The target is a putative ferredoxin-2 from Entamoeba.

Target sequence: MSKVYHTDGKTITVNTDYCIGCGACVDICPTGVLDIVNKKSTPVNIDNCCKCRECTRVCPVDALTVD

Starting antibody Fv, numbered sequentially along each chain: VH: EVQLVESGGGLVQPGGSLRLSCAASGFTFRIFKMNWVRQAPGKGLEWVGEIKSRPKDYTTHYAESVKGRFTISRDDSKNSLYLQMNSLKTEDTAVYYCARFFAYSPRYGNLDLEGDPWGQGTTVTVSS VL: DIVMTQTPLSLSVTPGQPASISCKSSQSLLLSNRFTLLNWVLQKPGQSPQRLIYEASYRDSGVPDRFSGSGSGTDFTLKISRVEAEDVGVYYCMQNLDLYTFGQGTKLEIK

Predicted complex (target, then binder):
Amino acid sequence: MSKVYHTDGKTITVNTDYCIGCGACVDICPTGVLDIVNKKSTPVNIDNCCKCRECTRVCPVDALTVD
Amino acid sequence: EVQLVESGGGLVQPGGSLRLSCAASGFTFRIFKMNWVRQAPGKGLEWVGEIKSRPKDYTTHYAESVKGRFTISRDDSKNSLYLQMNSLKTEDTAVYYCARFFAYSPRYGNLDLEGDPWGQGTTVTVSS
Amino acid sequence: DIVMTQTPLSLSVTPGQPASISCKSSQSLLLSNRFTLLNWVLQKPGQSPQRLIYEASYRDSGVPDRFSGSGSGTDFTLKISRVEAEDVGVYYCMQNLDLYTFGQGTKLEIK
């Protein structure tokens, strides 16, 4: 149901049941953390995450959480 | 085909209450945040409020003009969105629309997704 | 609250001529220097609203290419290169940076 990605001090949760693969989160991320992999938003460079949460703001289906 | 159908509008006196419903079909309702928008006679569009989906605990936000008087809820098992309106004022007279808003990424534009569907609206008249 | 101001509020256009509608926001709608959270919505007579443009300049599916959006920051423009009879209605800009706010609307008529 959800995929959890973790690195030291950062956690990104992607609810894959909700994600529609629209790519808004990929384009908004300033540090290149996310990509569309297998039609779903995927943290491919989680170490780059700055925890700005812009990706969660643009998500139409509330599929992303950044802690 | 994506459809949103509002119902429950009618005539009510100031201070009264009314509950609107919006029935969704043709898309996976439960994953989307949903919105209410209203339009007073001869006036422009006014956003009323939003409700998020389950991963965000169905959190709601409201326009200042309705905060404390209106409550948005949803029942994902029935593909339904609701607007409970209390302490109605004549200023609340409007056509009420439910709508699904979302943005595409420009890089992924022209995805084979339905646009931003709006319902046909239901009319609420608050008059003494 | 982000205030959206449209000009003109009414516009009368001869068929085949261009039209231009301005929208100004009280704050920048540019998120993270990449994402401009401005939309254009059309309500045709007797119909429900429909989105035409998202992210300031991208047309929704099925929207004719005579419609174009431009601008960034606080100043936005919707242009119709050649107005047709089916383009009549009220055009709204809408911001979605901080909840949602609509402009006052611009009524487009054929003269």

All structures and binding outcomes described here are computed predictions, and none has been measured.

## Variant 1: F32Y and S105K

Heavy-chain F32Y and S105K make predicted binding essentially no different. Tyr32 rests against target Val61 as the phenylalanine does, and position 105 has no lasting target contact with either side chain. The starting sequence remains the working design.

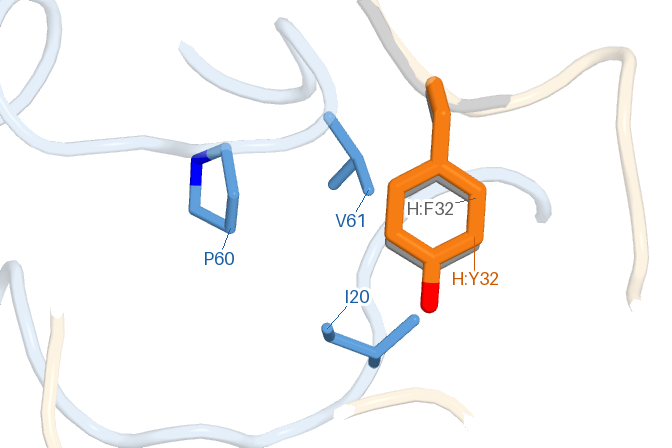
Heavy-chain F32Y, with the old side chain in gray, the new in orange, and target Ile20, Pro60 and Val61 in blue. Only one of the repeated predictions is pictured each time, with dashes for its possible hydrogen bonds; only those that persist from model to model count as bonds in the text.

## Variant 2: K56N

Within the heavy chain, K56N greatly decreases predicted affinity and is discarded. Lys56 lies against target Asp62 and hydrogen-bonds to Thr65 and the Leu64 backbone. With asparagine, the complex cannot be modelled reliably, perhaps because this short polar residue lacks lysine's stretch of hydrocarbon.

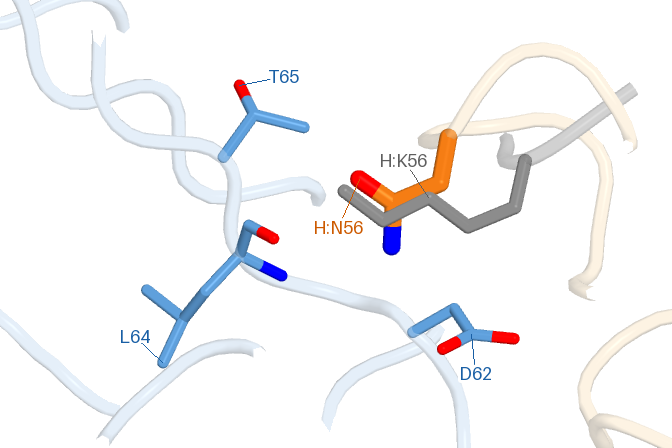
Heavy-chain K56N with target Asp62, Leu64 and Thr65.

## Variant 3: L29V

Light-chain L29V is predicted to be binding-neutral and is not kept. Neither leucine nor valine engages the target steadily, which probably explains the tolerance.

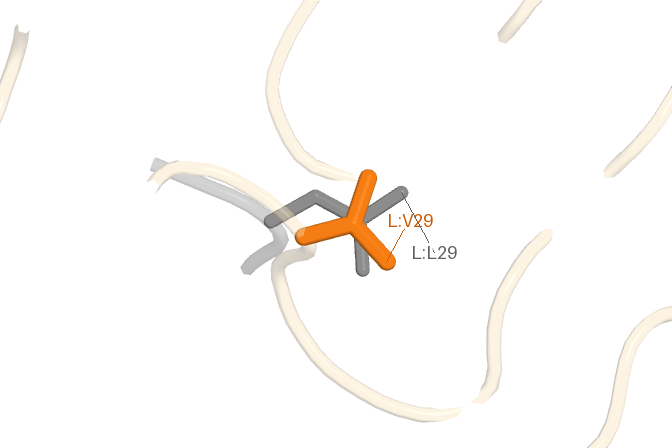
Light-chain L29V, with no target residue near enough to show.

## Variant 4: K33S and S32R

Heavy-chain K33S with light-chain S32R reduces predicted target engagement, and both are dropped. Heavy-chain Lys33 forms a salt bridge with target Asp62, touches Pro60 and hydrogen-bonds to the Cys59 backbone, while light-chain Ser32 touches target Ile28. The variant yields no dependable structure. Losing the salt bridge is a plausible cause, but the mutations cannot be separated.

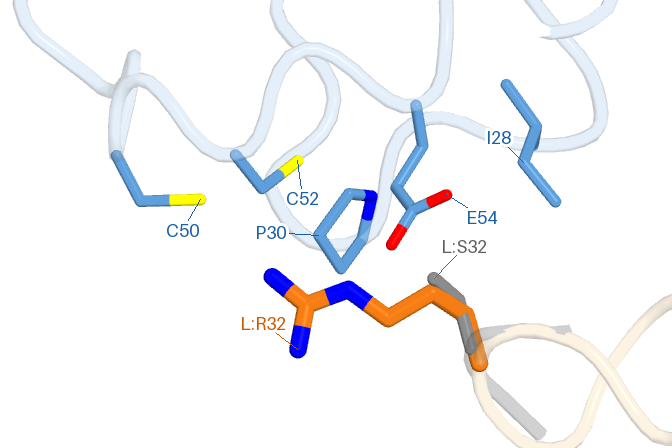
Light-chain S32R near target Ile28, Pro30 and Glu54.

## Variant 5: S105K and R107D

Heavy-chain S105K and R107D leave modelled binding about the same and are not adopted. The salt bridge from Arg107 to target Asp27 disappears, and neither new residue holds a contact. Heavy-chain Tyr108 leaves target Cys22 and Gly23, while heavy-chain Leu113 reaches Cys22. The bridge appears dispensable in this combination.

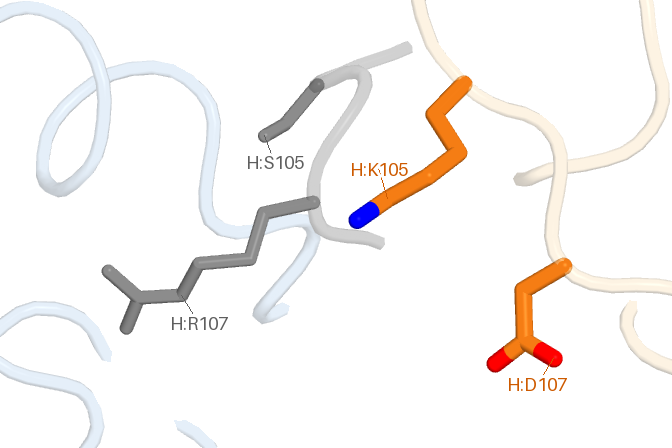
Heavy-chain R107D and S105K, with the old binder overlaid on the new pose and no target residue in range.

## Variant 6: S32D

Within the light chain, S32D decreases computed affinity and is set aside. Ser32 sits against target Ile28, whereas the mutant has no reliable placement. A carboxylate may be poorly suited to this hydrophobic neighbour and to nearby target Glu54.

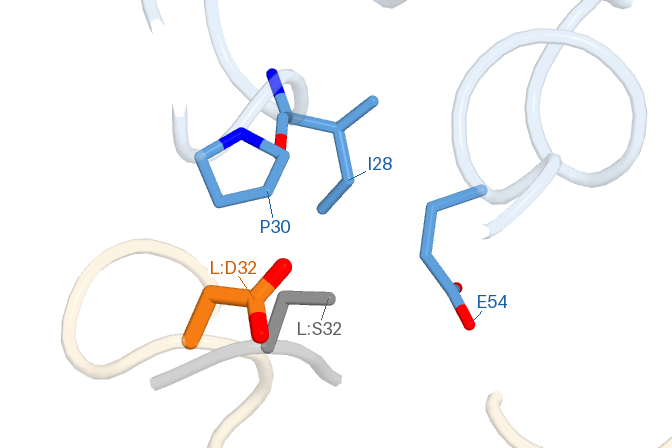
Light-chain S32D with target Ile28, Pro30 and Glu54.

## Variant 7: N96D and L97R

Light-chain N96D and L97R are predicted to help binding, and both enter the working design. Position 96 has no stable contact before or after. Position 97 keeps its backbone hydrogen bond to target Arg57 but now brings a like charge close to it. These contacts do not explain the gain.

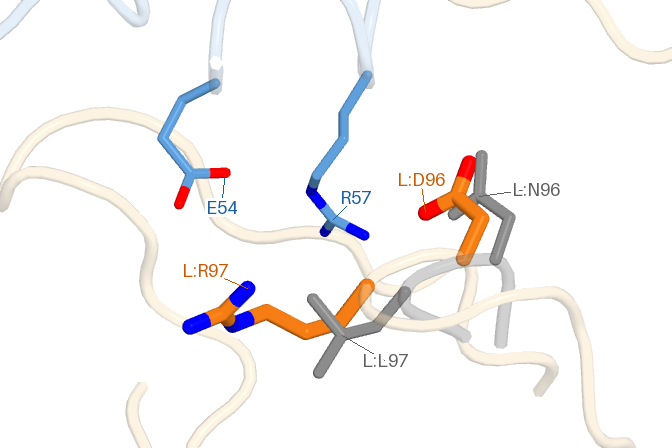
Light-chain L97R and N96D with target Glu54 and Arg57.

## Variant 8: K52Y and L37Y

Heavy-chain K52Y with light-chain L37Y sharply reduces predicted engagement, so neither is retained. Heavy-chain Lys52 adjoins target Asp62, light-chain Leu37 makes no persistent contact, and the variant gives no trustworthy complex. Lost positive charge or the bulk of either ring could be responsible.

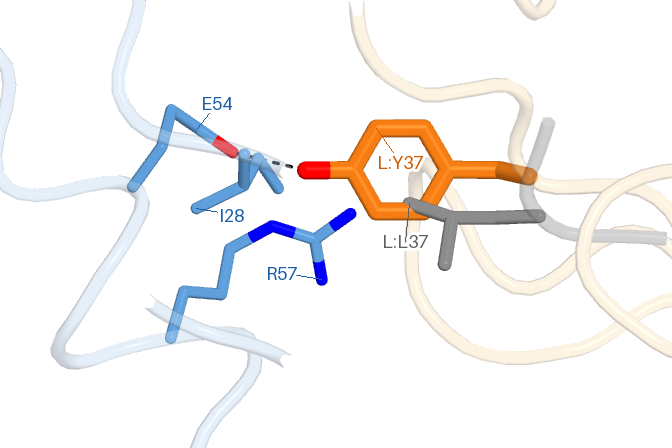
Light-chain L37Y with target Ile28, Glu54 and Arg57.

## Variant 9: K33R and K56N

Heavy-chain K33R and K56N make predicted binding weaker and are dropped. Arg33 preserves the salt bridge to target Asp62 and adds a hydrogen bond to the Arg57 backbone, but loses packing against Pro60. Asn56 still touches target Asp62, without lysine's bonds to Leu64 and Thr65. Given variant 2, K56N is the likelier liability.

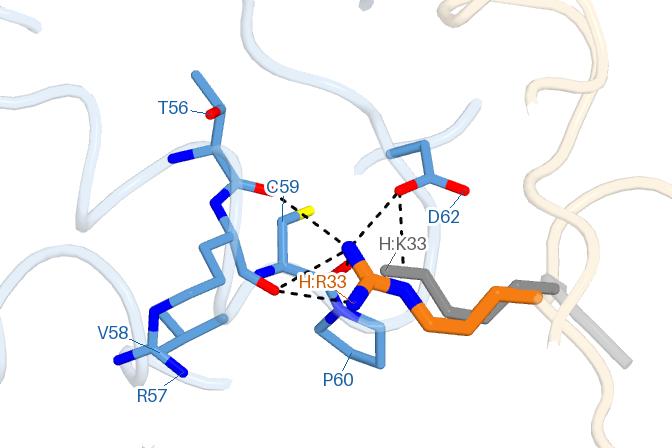
Heavy-chain K33R near target Arg57, Cys59, Pro60 and Asp62.

## Variant 10: S32W and F35R

Within the light chain, S32W and F35R decrease expected affinity and are not kept. Trp32 extends serine's contacts, spreading across target Ile28, Cys29 and Pro30. Arg35 forms a salt bridge with target Asp27 but gives up the ring's contacts with Ile28 and Val58. An ion pair may be a poor exchange for that hydrophobic cover, although the tryptophan could also contribute.

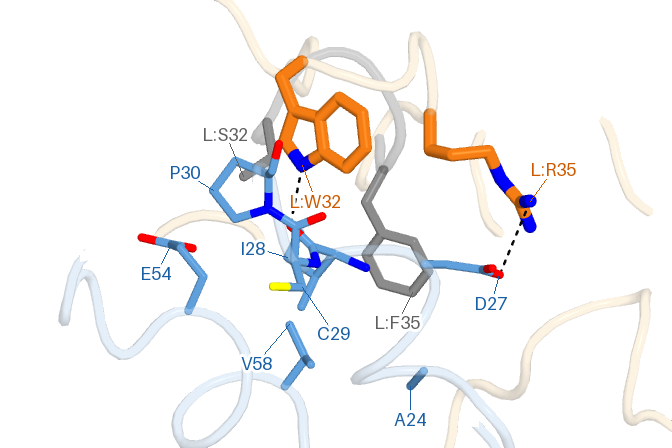
Light-chain S32W and F35R near target Asp27, Ile28, Pro30 and Val58.

## Variant 11: P55F

Heavy-chain P55F severely hinders modelled binding and is rejected. Pro55 fits against target Tyr18 and Asp62, while phenylalanine produces no credible binding mode. The loop may depend on proline's compact shape or its restraint of the backbone.

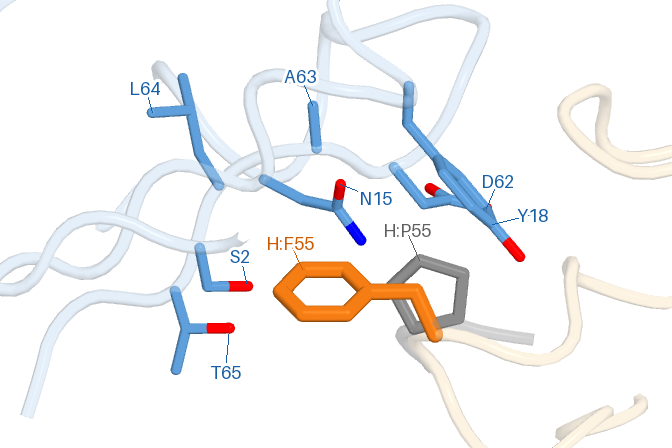
Heavy-chain P55F near target Asn15, Tyr18 and Asp62.

## Variant 12: P55R and R34P

Heavy-chain P55R with light-chain R34P lowers predicted engagement, and the working design stands. Heavy-chain Arg55 keeps proline's partners and also reaches target Asn15, Ala63 and Thr65. Light-chain Pro34 loses arginine's hold on target Asp27. Removing one proline and introducing another could disturb either loop enough to outweigh the added contacts.

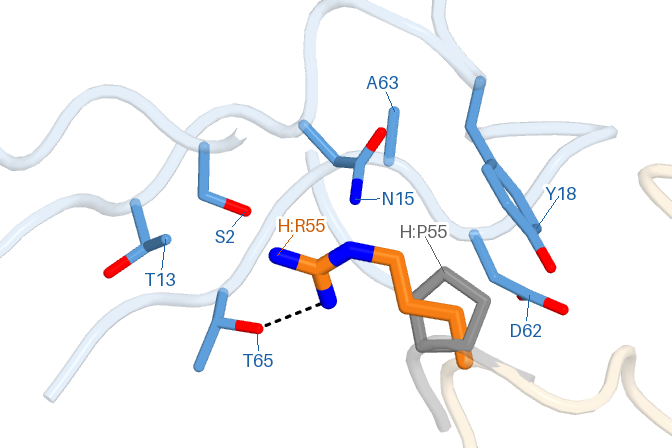
Heavy-chain P55R near target Asn15, Tyr18, Asp62 and Thr65.

## Variant 13: I31P and K33R

Heavy-chain I31P and K33R make computed binding weaker and are discarded. Pro31 still meets target Tyr18 and Val61, and Arg33 reproduces lysine's interactions. However, heavy-chain Ser105 and Leu111 lose contacts with target Cys22, suggesting an indirect shift that either mutation could cause.

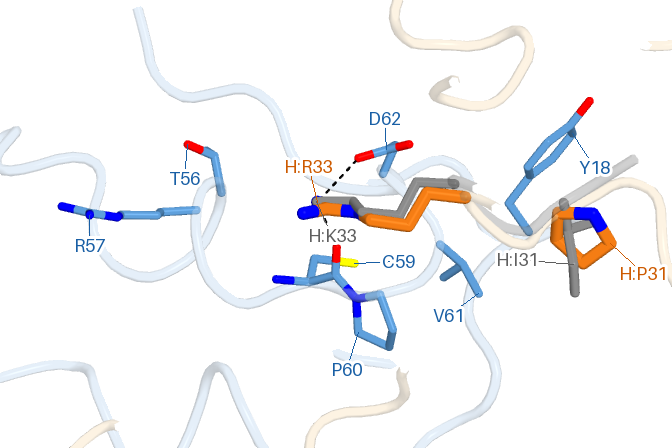
Heavy-chain K33R and I31P near target Tyr18, Pro60, Val61 and Asp62.

## Variant 14: K56L

Within the heavy chain, K56L increases predicted affinity and joins the working design. Leucine gives up the hydrogen bonds to target Leu64 and Thr65, stays against Asp62 and adds contact with Thr56. Heavy-chain Lys33 also gains a hydrogen bond to the target Arg57 backbone. Read alongside variant 2, this suggests that nonpolar bulk matters more here than charge or hydrogen bonding.

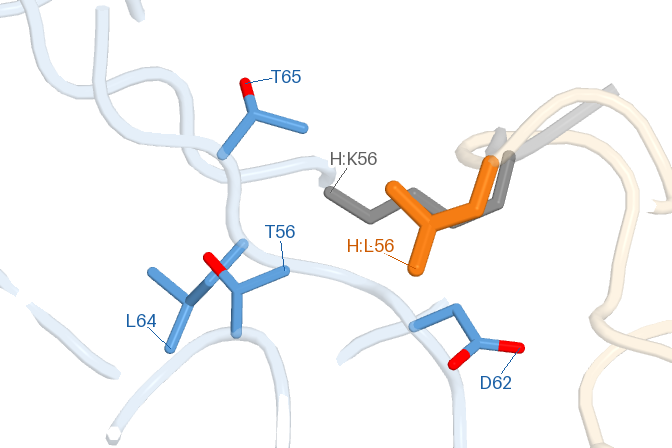
Heavy-chain K56L with target Thr56, Asp62, Leu64 and Thr65.

## Variant 15: L30V and F35Y

Light-chain L30V and F35Y help predicted binding and are carried forward. Position 30 remains without a steady contact. Tyr35 keeps a ring against target Asp27 and Ile28 but leaves Ala24 and Val58. Nearby, light-chain Asn33 gains contact with target Pro30 and a hydrogen bond to the Cys29 backbone. The loop may be better seated, though neither mutation can be credited alone.

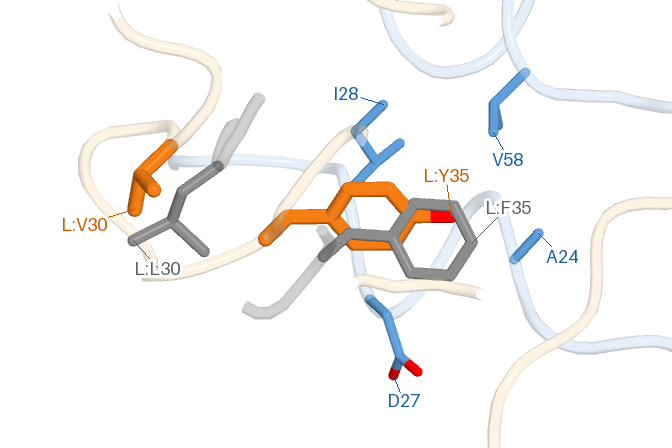
Light-chain F35Y and L30V with target Ala24, Asp27, Ile28 and Val58.

## Variant 16: S105H and D96K

Heavy-chain S105H with light-chain D96K greatly reduces modelled engagement, and neither is kept. Heavy-chain His105 still hydrogen-bonds to target Asp27, but loses serine's backbone bond to Cys22 and its contact with Gly23, possibly because the ring prevents close approach. Light-chain Lys96 retains the backbone bond to target Arg57, yet its reversed charge may also be unfavorable there.

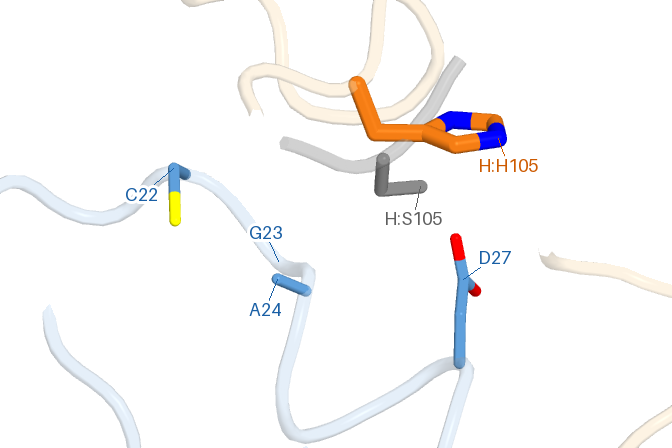
Heavy-chain S105H with target Cys22, Gly23, Ala24 and Asp27.

## Variant 17: K33Y

Heavy-chain K33Y makes predicted binding far weaker and is rejected. Lys33 pairs with target Asp62 and hydrogen-bonds to the backbone of Arg57, Cys59 and Pro60, whereas the mutant cannot be placed with confidence. A rigid, neutral ring probably cannot replace a flexible cation among these oxygen atoms.

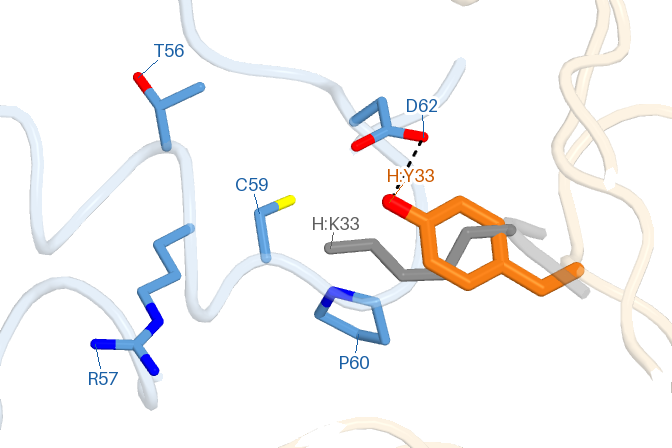
Heavy-chain K33Y near target Arg57, Cys59, Pro60 and Asp62.

## Variant 18: L56N

Within the heavy chain, L56N strongly decreases computed affinity, so leucine stays. Asparagine gains a hydrogen bond to target Asp62 but loses contact with Thr56. This again suggests that a polar bond does not compensate for lost hydrocarbon at this position.

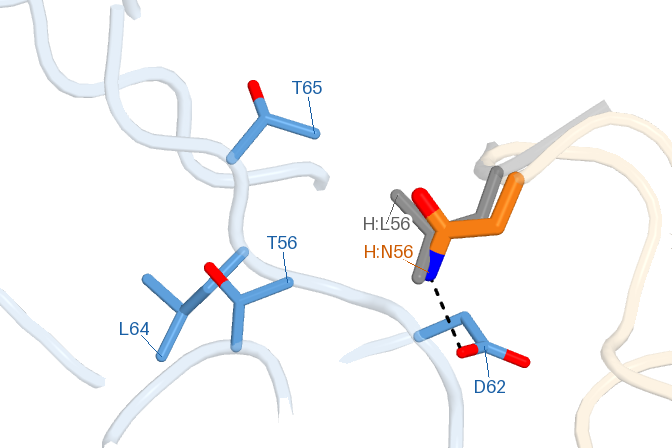
Heavy-chain L56N with target Thr56, Asp62, Leu64 and Thr65.

## The final design and the target's preferences

The best design is variant 15, which carries heavy-chain K56L and light-chain L30V, F35Y, N96D and L97R. It is predicted to bind far better than the starting antibody, and its interface is modelled with confidence.

Final sequence: VH: EVQLVESGGGLVQPGGSLRLSCAASGFTFRIFKMNWVRQAPGKGLEWVGEIKSRPLDYTTHYAESVKGRFTISRDDSKNSLYLQMNSLKTEDTAVYYCARFFAYSPRYGNLDLEGDPWGQGTTVTVSS VL: DIVMTQTPLSLSVTPGQPASISCKSSQSLVLSNRYTLLNWVLQKPGQSPQRLIYEASYRDSGVPDRFSGSGSGTDFTLKISRVEAEDVGVYYCMQDRDLYTFGQGTKLEIK

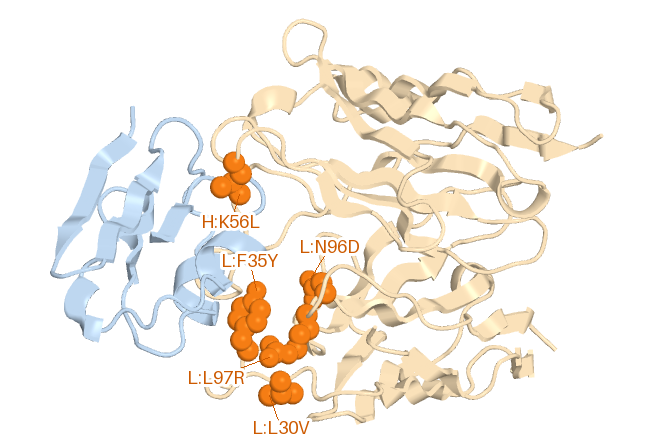
The final complex, with the target in pale blue, the binder in pale orange and the mutated side chains as orange spheres.

The predictions favor a heavy chain that closely surrounds the target segment from Thr56 to Asp62. Heavy-chain Lys33 supplies a flexible positive charge, Ser53 supplies hydrogen bonds, Pro55 a compact shape and Leu56 aliphatic bulk. Heavy-chain Ile31, Phe32 and Phe102 cover the largely hydrophobic patch of target Tyr18, Ile20, Pro60 and Val61.

Around target Cys22 to Pro30, the favored design places the small heavy-chain Ser105 against the backbone, with heavy-chain Tyr108 and Leu111 alongside. The light chain contributes hydrogen bonds from Asn33 and an aromatic ring at position 35. These preferences are less certain, since they rest on modelled contacts and paired mutations.

The predictions most clearly disfavor asparagine at heavy-chain position 56, aromatic replacements for heavy-chain Lys33 or Pro55, and aspartate at light-chain position 32. More broadly, they favor preserving close nonpolar packing over trading it for an extra hydrogen bond or salt bridge.